# Substitutions in a minibinder against Deferribacter CheW

Target, the chemotaxis protein CheW from Deferribacter: MALKQFVVFSLLNEKYAIDIMKVDEIIRMMEITTIPKAEYFIEGIINLRGKVIPVIDLKKKFGLEPKEYDKYTRIMVVNIRDKKIGFIVDEVDEVMRIDEDDIDSTSTFTSNINDNFIIGVAKTEKGLIVIIDIEKVVSDEETAGLDIY

Starting minibinder, 80 residues: GFYEGMRIRQVDHTDEGFLLAVELFEDFEDDELYYIFTQNPEVQALLAQIIEDAGLDPDDYEPFLLFPGENVFVFLRRKQ

Folding the sequences together gives this model.
Amino acid sequence: MALKQFVVFSLLNEKYAIDIMKVDEIIRMMEITTIPKAEYFIEGIINLRGKVIPVIDLKKKFGLEPKEYDKYTRIMVVNIRDKKIGFIVDEVDEVMRIDEDDIDSTSTFTSNINDNFIIGVAKTEKGLIVIIDIEKVVSDEETAGLDIY
Amino acid sequence: GFYEGMRIRQVDHTDEGFLLAVELFEDFEDDELYYIFTQNPEVQALLAQIIEDAGLDPDDYEPFLLFPGENVFVFLRRKQ
Repeated sequence: MALKQFVVFSLLNEKYAIDIMKVDEIIRMMEITTIPKAEYFIEGIINLRGKVIPVIDLKKKFGLEPKEYDKYTRIMVVNIRDKKIGFIVDEVDEVMRIDEDDIDSTSTFTSNINDNFIIGVAKTEKGLIVIIDIEKVVSDEETAGLDIY
Repeated sequence: GFYEGMRIRQVDHTDEGFLLAVELFEDFEDDELYYIFTQNPEVQALLAQIIEDAGLDPDDYEPFLLFPGENVFVFLRRKQ
């Protein structure tokens, strides 16, 4: 029985989670510099203490309804294949322990997103949480195209 | 533990690292907090003590600054 810690975040009114070991930082919104001709899910780049980091709107990547940024909007800076990528989410709710044995990896009743990055669904005391493999949200090809030197 | 204008306390400890809650009594900028937890010698000593009190080596951990909701947390992550 392995208890792992997850960063729980929200997109619209649904809860998602990623492995805290993938998260380098969670920051408040900052100025995003747009990139001409970027893919629709790429909001642009940010300058985080001198490091240029591409920023992706996770709702756009998932094909969800847009939402204007507000005071709860966060950027999760994640390390994917040795690259730092920022993911914009509507809110980061908490860090919590989730037992991997409580993750239902085969549920078809709760999947509103038909993509390979969903690990499963956990039923917790806070409700249902969709567990995401953040490394699969961005393909190897997409990751290479985000390499901003 | 206490550093000027803040209180740091351990909330959780797993094989992956230590989750610390940071209570702020003063106004801090986000970049200022980043510097404090990653480079300030007095804070580094406080973080090292937390790790050493668990019988672990501070050199195996590094801090990450998290702003979930209204709270500030630091995750002392075990180096991979």

The site on CheW lay mostly along strands. In the starting design, binder strand 4 paired with the backbone of target I26, and strand 5 lay against target I20 and M21. Binder strand 2 reached target Q5 and R97, while helix 1 faced target R28 and R49.

All structures and binding outcomes here were predicted by computer, not measured. Each mutant was made from, and compared with, the best design up to that point, called the template.

## 1. D12H and E16R

The binder bearing D12H and E16R was predicted to engage CheW less tightly than the template. Binder D12, on strand 2, had hydrogen-bonded to target Q5 and formed a salt bridge with R97. Binder E16, in a loop, had rested against target K4 and M21. The mutant could not be placed reliably. Removing acids near basic target residues may have been costly, but the two effects could not be separated.

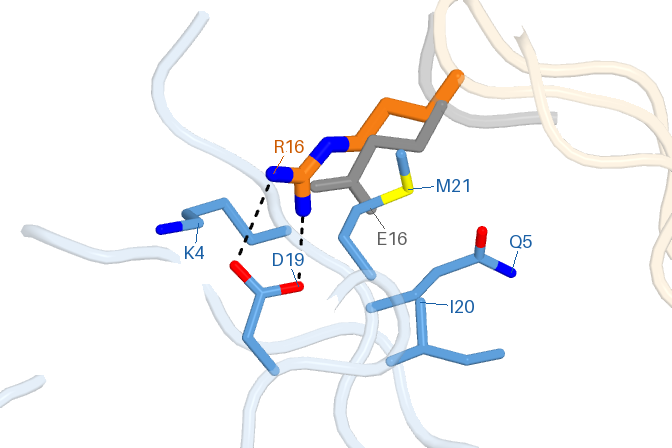
E16R near target K4, Q5, D19 and M21, with the old side chain in gray, the new one in orange and target residues in blue. Here and below, any dashes link polar atoms that lie close in one sampled model; a bond that most other predictions lack is treated as absent in the text.

## 2. Y34R and R78I

Following Y34R and R78I, the complex was predicted to be far less stable. Binder Y34, on helix 1, had lain against target R49, whereas R78 on strand 5 had only grazed target M21. No dependable binding geometry emerged. An arginine at 34 would put like charges together, a plausible penalty, although R78I may also have contributed.

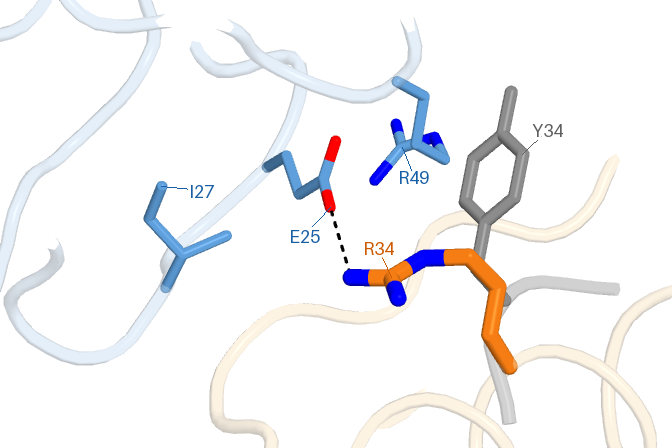
Y34R beside target E25, I27 and R49.

## 3. Y34Q

Y34Q was likely detrimental to binding relative to the template. The mutant's placement was uncertain, but this time the change to binder Y34 stood alone and added no charge. That suggested the tyrosine itself was useful: its ring offers target R49 a broad, flat face that glutamine cannot match.

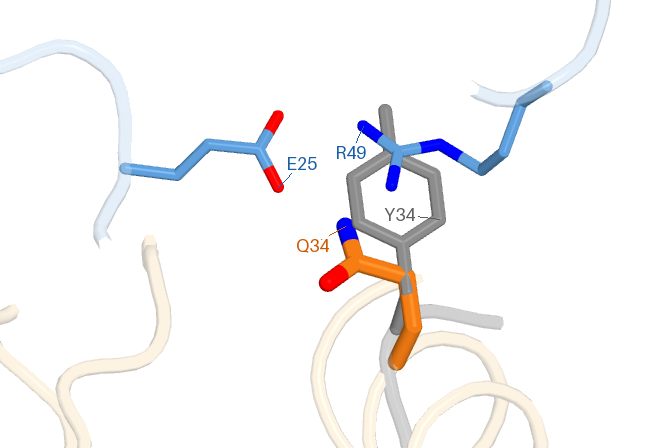
Y34Q beside target E25 and R49.

## 4. R77L

The binder bearing R77L was predicted to hold CheW far less tightly than the template. From strand 5, binder R77 had hydrogen-bonded to the backbone of target M21 and V23, leaned on M21 and formed a salt bridge with D24. A leucine side chain can supply nonpolar contact but neither hydrogen bonds nor charge, which may explain why the model found no convincing complex.

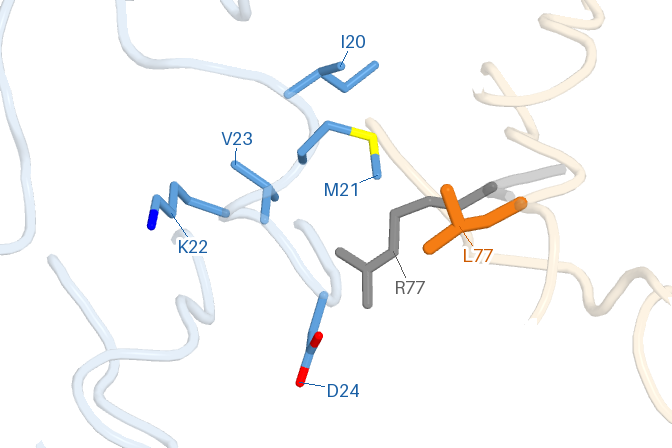
R77L near target M21, V23 and D24.

## 5. E16L

Following E16L, the modelled complex was less stable, and its geometry was unresolved. Binder E16 had sat near the like charge of target D19, but it had also touched K4 and M21 and hydrogen-bonded to the Q5 backbone. Leucine removed both the possible repulsion and the ability to make that bond. On balance, the glutamate appeared to suit this loop better.

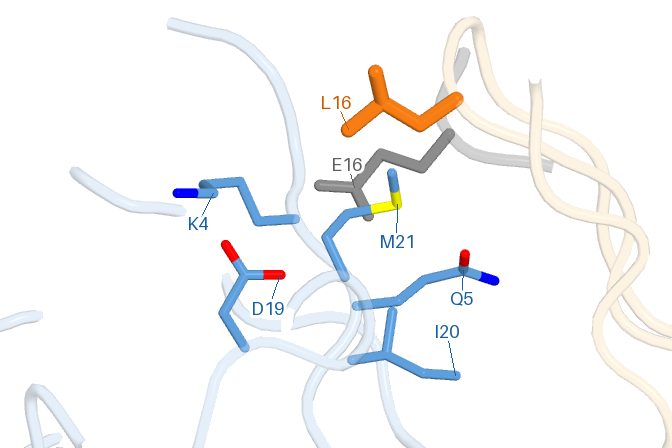
E16L among target K4, Q5, D19 and M21.

## 6. F67N

F67N was likely neutral for binding, and the template was kept. On binder strand 4, asparagine preserved the backbone pairing with target I26. It touched V92, but gave up the phenylalanine's contact with R28 and backbone hydrogen bond to R74. Binder L66 gained contact with target I20, while G69 lost its hydrogen bonds to R74 and V92. The ring seemed dispensable, perhaps because strand pairing relies on the main chain.

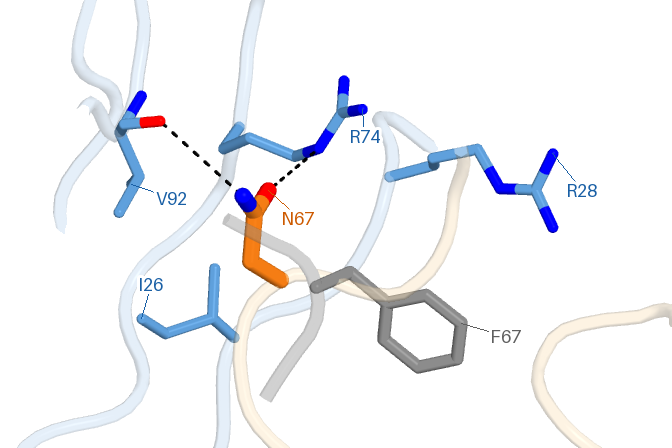
F67N near target I26, R28, R74 and V92.

## 7. F75W

The binder bearing F75W was predicted to engage CheW about as tightly as the template, which stayed in place. Binder F75, on strand 5, had covered target I20 and M21; tryptophan retained only I20. Binder T14 and E16 also lost their hydrogen bonds to target Q5, and E16 left K4. The larger ring was tolerated, although the contacts did not show what offset these losses.

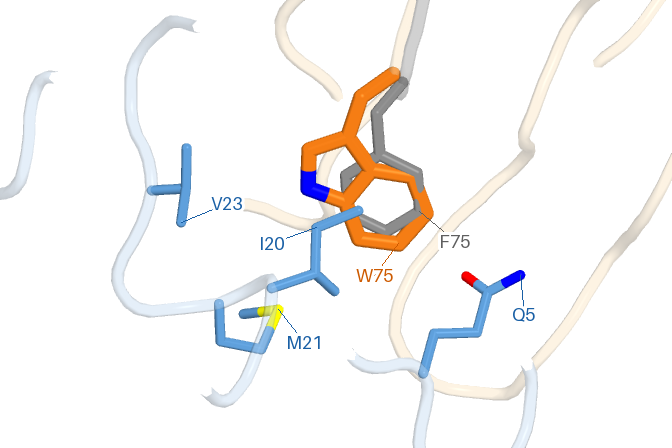
F75W near target Q5, I20 and M21.

## 8. D30N

Following D30N, the complex was computed to be less stable. Binder D30, on helix 1, had lain against target R28 and formed a salt bridge with it. The mutant gave no trustworthy arrangement to inspect. Because asparagine is nearly the same shape as aspartate, the missing negative charge was the likeliest cause.

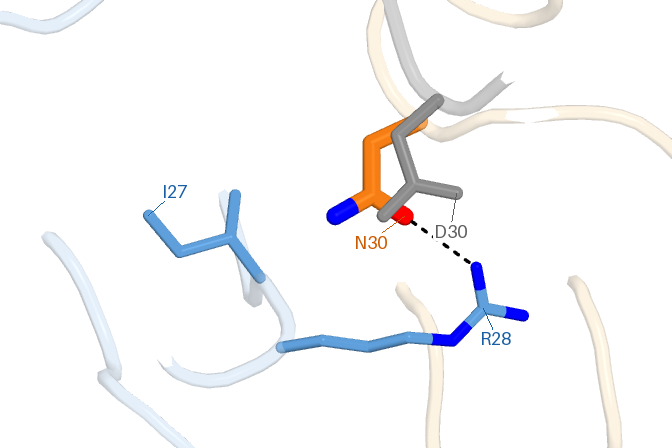
D30N beside target I27 and R28.

## 9. D30R and R77G

D30R with R77G was likely detrimental to binding. The pair reversed the charge facing target R28 and removed the side chain that had bonded to target M21, V23 and D24. The binder adopted a different pose, with R30 only brushing target A144 and Y149, and G77 brushing N47. This mutant therefore said little about either position at the original site.

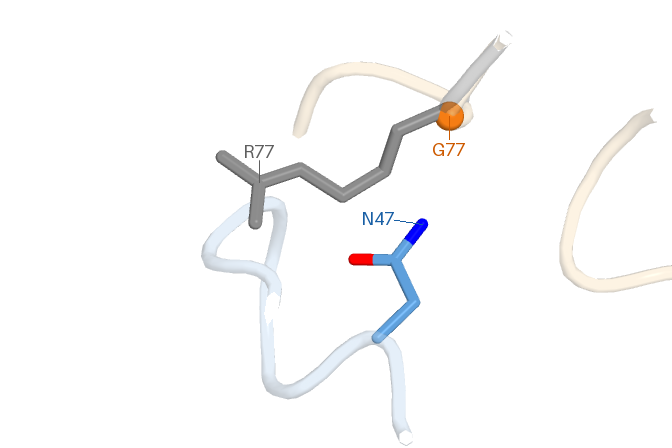
R77G near target N47, with the old binder superposed on the new pose.

## 10. G17Y and F75M

The binder bearing G17Y and F75M was expected to engage CheW less tightly than the template, and it could not be positioned with any certainty. Binder G17, on strand 3, had made only glancing contact with target Q5. Tyrosine added bulk there, while methionine replaced the rigid ring over target I20 and M21 with a flexible chain. Either could have been responsible.

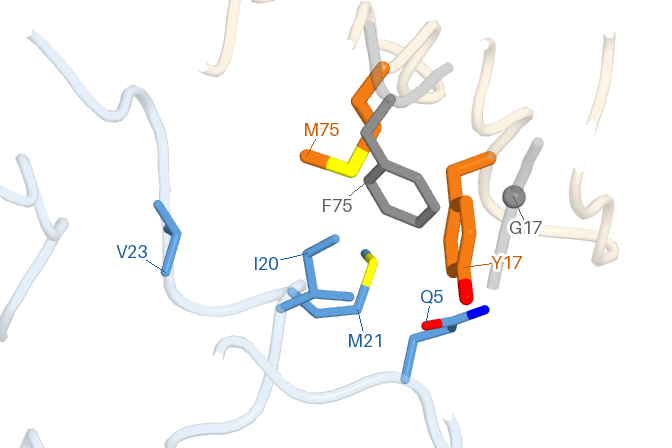
F75M and G17Y near target Q5, I20 and M21.

## 11. T14Q and D30E

Following T14Q and D30E, the predicted complex was far less stable, with no well-defined orientation. Binder T14, on strand 2, had nestled against target Q5 and hydrogen-bonded to it, and D30 had paired with target R28. Both substitutions lengthened a side chain while keeping it polar or acidic. Reach may have mattered at one or both positions, since preserving the charge at 30 did not protect this mutant.

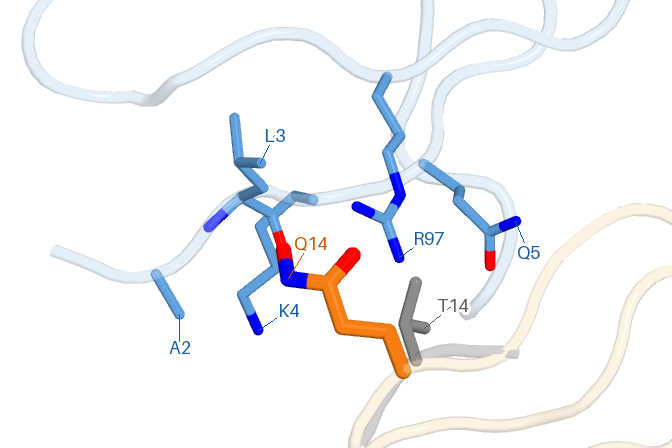
T14Q near target K4, Q5 and R97.

## 12. D27R and F64V

D27R with F64V was likely very detrimental to binding. Binder D27, in a loop, had no persistent target contact, while F64 on strand 4 had rested on target D24. The mutant's contacts could not be established. Valine may have been too short to replace the ring, though the charge reversal at 27 could also have acted indirectly.

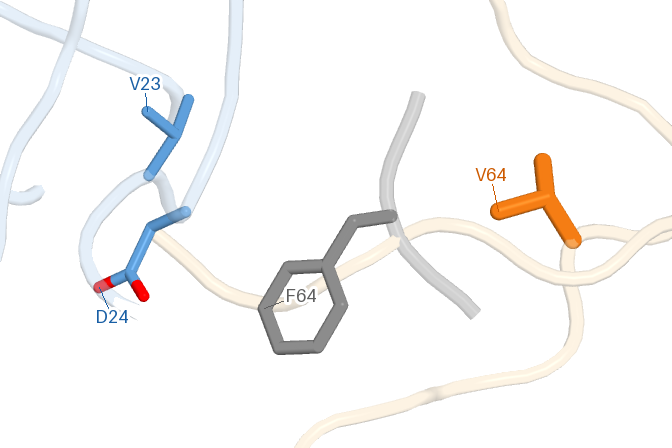
F64V near target V23 and D24, with the mutant superposed on the earlier design's pose.

## 13. F75L

The binder bearing F75L was predicted to engage CheW far less tightly than the template, and no reliable pose was found. Leucine kept binder position 75 hydrophobic but offered less surface to target I20 and M21. With tryptophan tolerated and the methionine-containing mutant disfavored, this suggested that the patch needed a large aromatic side chain.

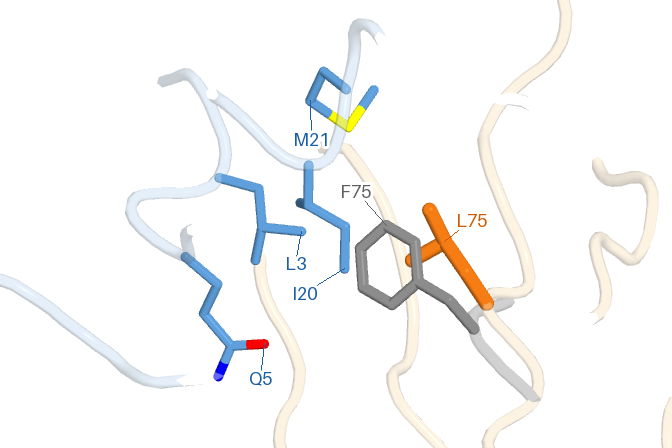
F75L near target Q5, I20 and M21.

## 14. F73E

Following F73E, the complex was predicted to be more stable, and this mutant became the template. Binder F73, on strand 5, had no lasting target contact, and the glutamate only skimmed target V95. Elsewhere, binder F64 gained contact with target V23, F67 settled against R74, and E70 formed a salt bridge with K71. Binder F67 lost its backbone bond to target I26, and Q80 left M21. The benefit was probably indirect, arising from a small readjustment of the interface.

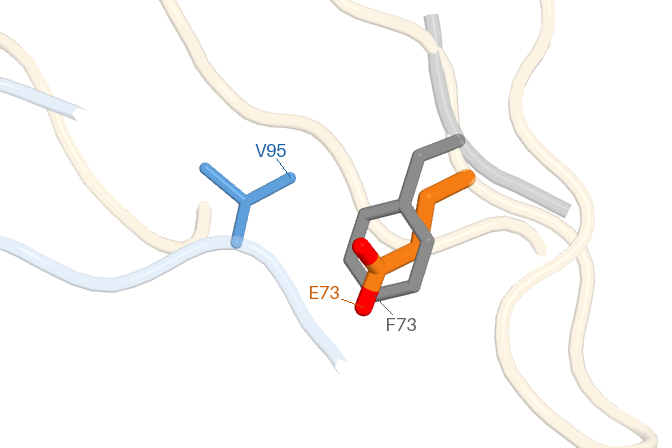
F73E near target V95.

## 15. L19W and F67E

L19W with F67E was likely very detrimental to binding relative to the new template. Binder L19, on strand 3, had touched target V95, and F67 had lain against R28 and R74. The model left the complex unresolved. Since asparagine had been tolerated at 67 in the earlier template, losing the ring was an incomplete explanation. Crowding by tryptophan or a poorly accommodated glutamate were both possible, despite the nearby target arginines.

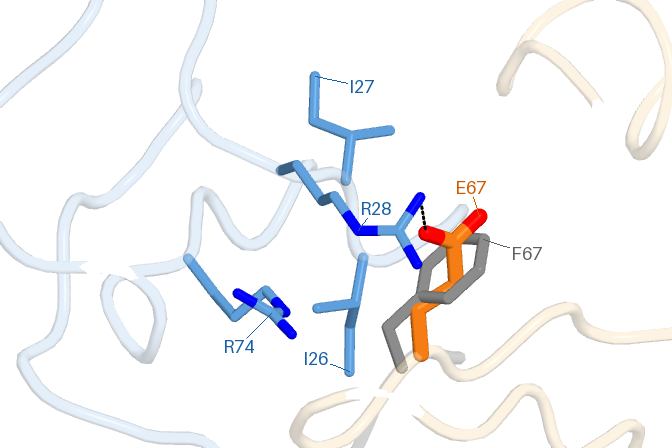
F67E near target I26, R28 and R74.

## 16. F2Y and F64H

The binder bearing F2Y and F64H was predicted to engage CheW more tightly and became the template. Binder position 2, on strand 1, made no sustained target contact with either side chain. F64 had lain across target V23, D24 and E25; histidine stayed against D24 and hydrogen-bonded to its backbone. Binder D31 gained a salt bridge to target R49, which Y35 now also touched, while R77 lost its salt bridge to D24. A ring able to hydrogen-bond plausibly suited this polar edge, but F64H was never tested without F2Y.

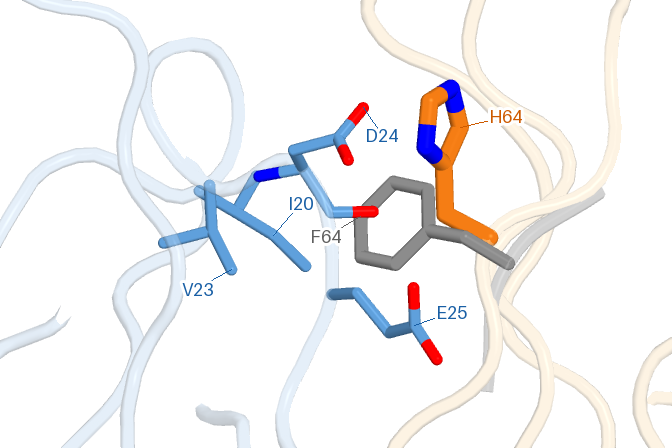
F64H near target V23, D24 and E25.

## 17. P68I

Following P68I, the complex was predicted to be far more stable, and the substitution was carried forward. In the template, binder P68 on strand 4 had only lightly touched target V92, D93 and E94. Isoleucine packed against V92 and E94. Binder F67 recovered its backbone bond to target I26 and rested against that residue, while L66 gained contact with E25. Proline restricts the backbone, whereas branched isoleucine favors strands, so the change probably improved both strand pairing and side-chain fit.

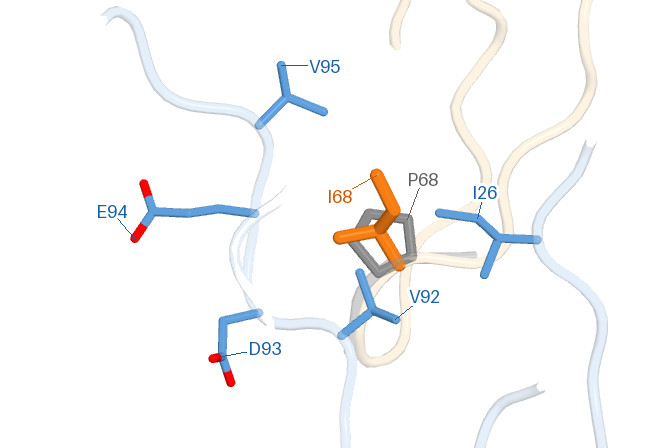
P68I near target I26, V92 and E94.

## 18. Y35R and L65K

Y35R with L65K was likely very detrimental to binding, and the pose shifted. On binder helix 1, arginine gave up the contact Y35 had made with target R49, and D31 lost its salt bridge there. On strand 4, K65 formed a salt bridge with target D24, but the backbone pairing with I26 passed from position 65 to L66. Binder D12 and D30 gained contacts with target R97 and R28, respectively, while E16 left K4. The gains apparently did not compensate for the slipped strand and the losses around R49, and neither substitution could be singled out.

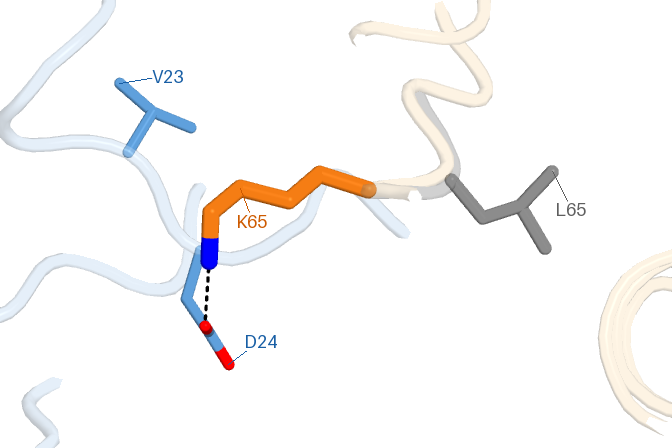
L65K near target V23 and D24.

## 19. Y34E

The binder bearing Y34E was predicted to engage CheW less tightly than the template. Binder Y34 had spanned target E25 and R49. Glutamate formed a salt bridge with R49 but no longer touched E25, and binder D31 and Y35 both lost hold of R49. Binder R77 regained its salt bridge to target D24, without rescuing the result. As with glutamine, the missing ring seemed to matter, and the new charge pair merely replaced an existing one.

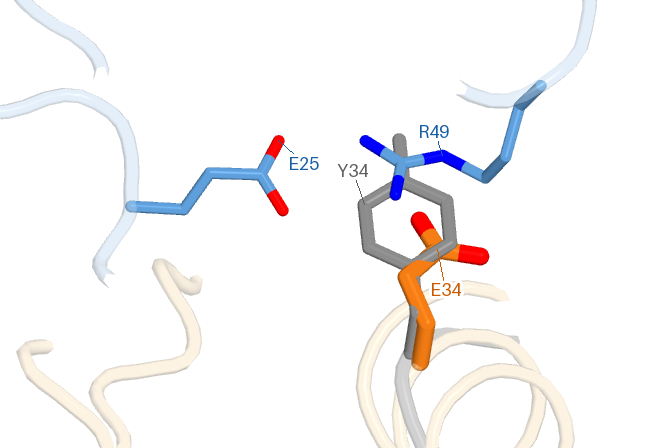
Y34E beside target E25 and R49.

## The final design

The best design overall was mutant 17, carrying F2Y, F64H, P68I and F73E. It was predicted to bind far better than the start, and its interface was modelled with confidence.

Final sequence: GYYEGMRIRQVDHTDEGFLLAVELFEDFEDDELYYIFTQNPEVQALLAQIIEDAGLDPDDYEPHLLFIGENVEVFLRRKQ

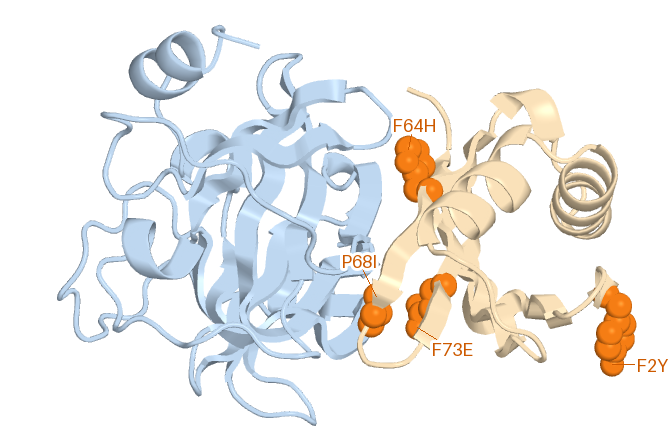
The final complex, with CheW in pale blue, the binder in pale orange and the side chains that differ from the start as orange spheres.

## What CheW wanted from a binder

The predictions favored a well-paired strand 4, with binder L65 and F67 bonding to the backbone of target I26 and G69 to that of V92. Isoleucine at binder 68, against target V92 and E94, gave the largest predicted gain. Histidine at 64 fitted beside target D24, though its credit was shared with F2Y. Glutamate was preferred to phenylalanine at 73 despite little direct contact.

On either side of that strand, the predictions favored a large aromatic residue at binder 75 over target I20 and M21, and arginine at 77 bonding to the M21 and V23 backbone. Target R28 was best met by aspartate at binder 30, and R49 by tyrosine at 34, supported by D31 and Y35. Binder E16 was worth keeping near target K4 and Q5. D12, T14 and L19 held the region around target Q5, R97 and V95, but were never varied alone.

The predictions argued against proline at 68, leucine at 16, 75 or 77, neutralizing 30 and removing the ring at 34. Mutants that placed positive charge near target K4, R28 or R49 also fared poorly, always alongside another substitution. A new salt bridge was no guarantee of better predicted binding when it came with a displaced strand or lost aromatic contact.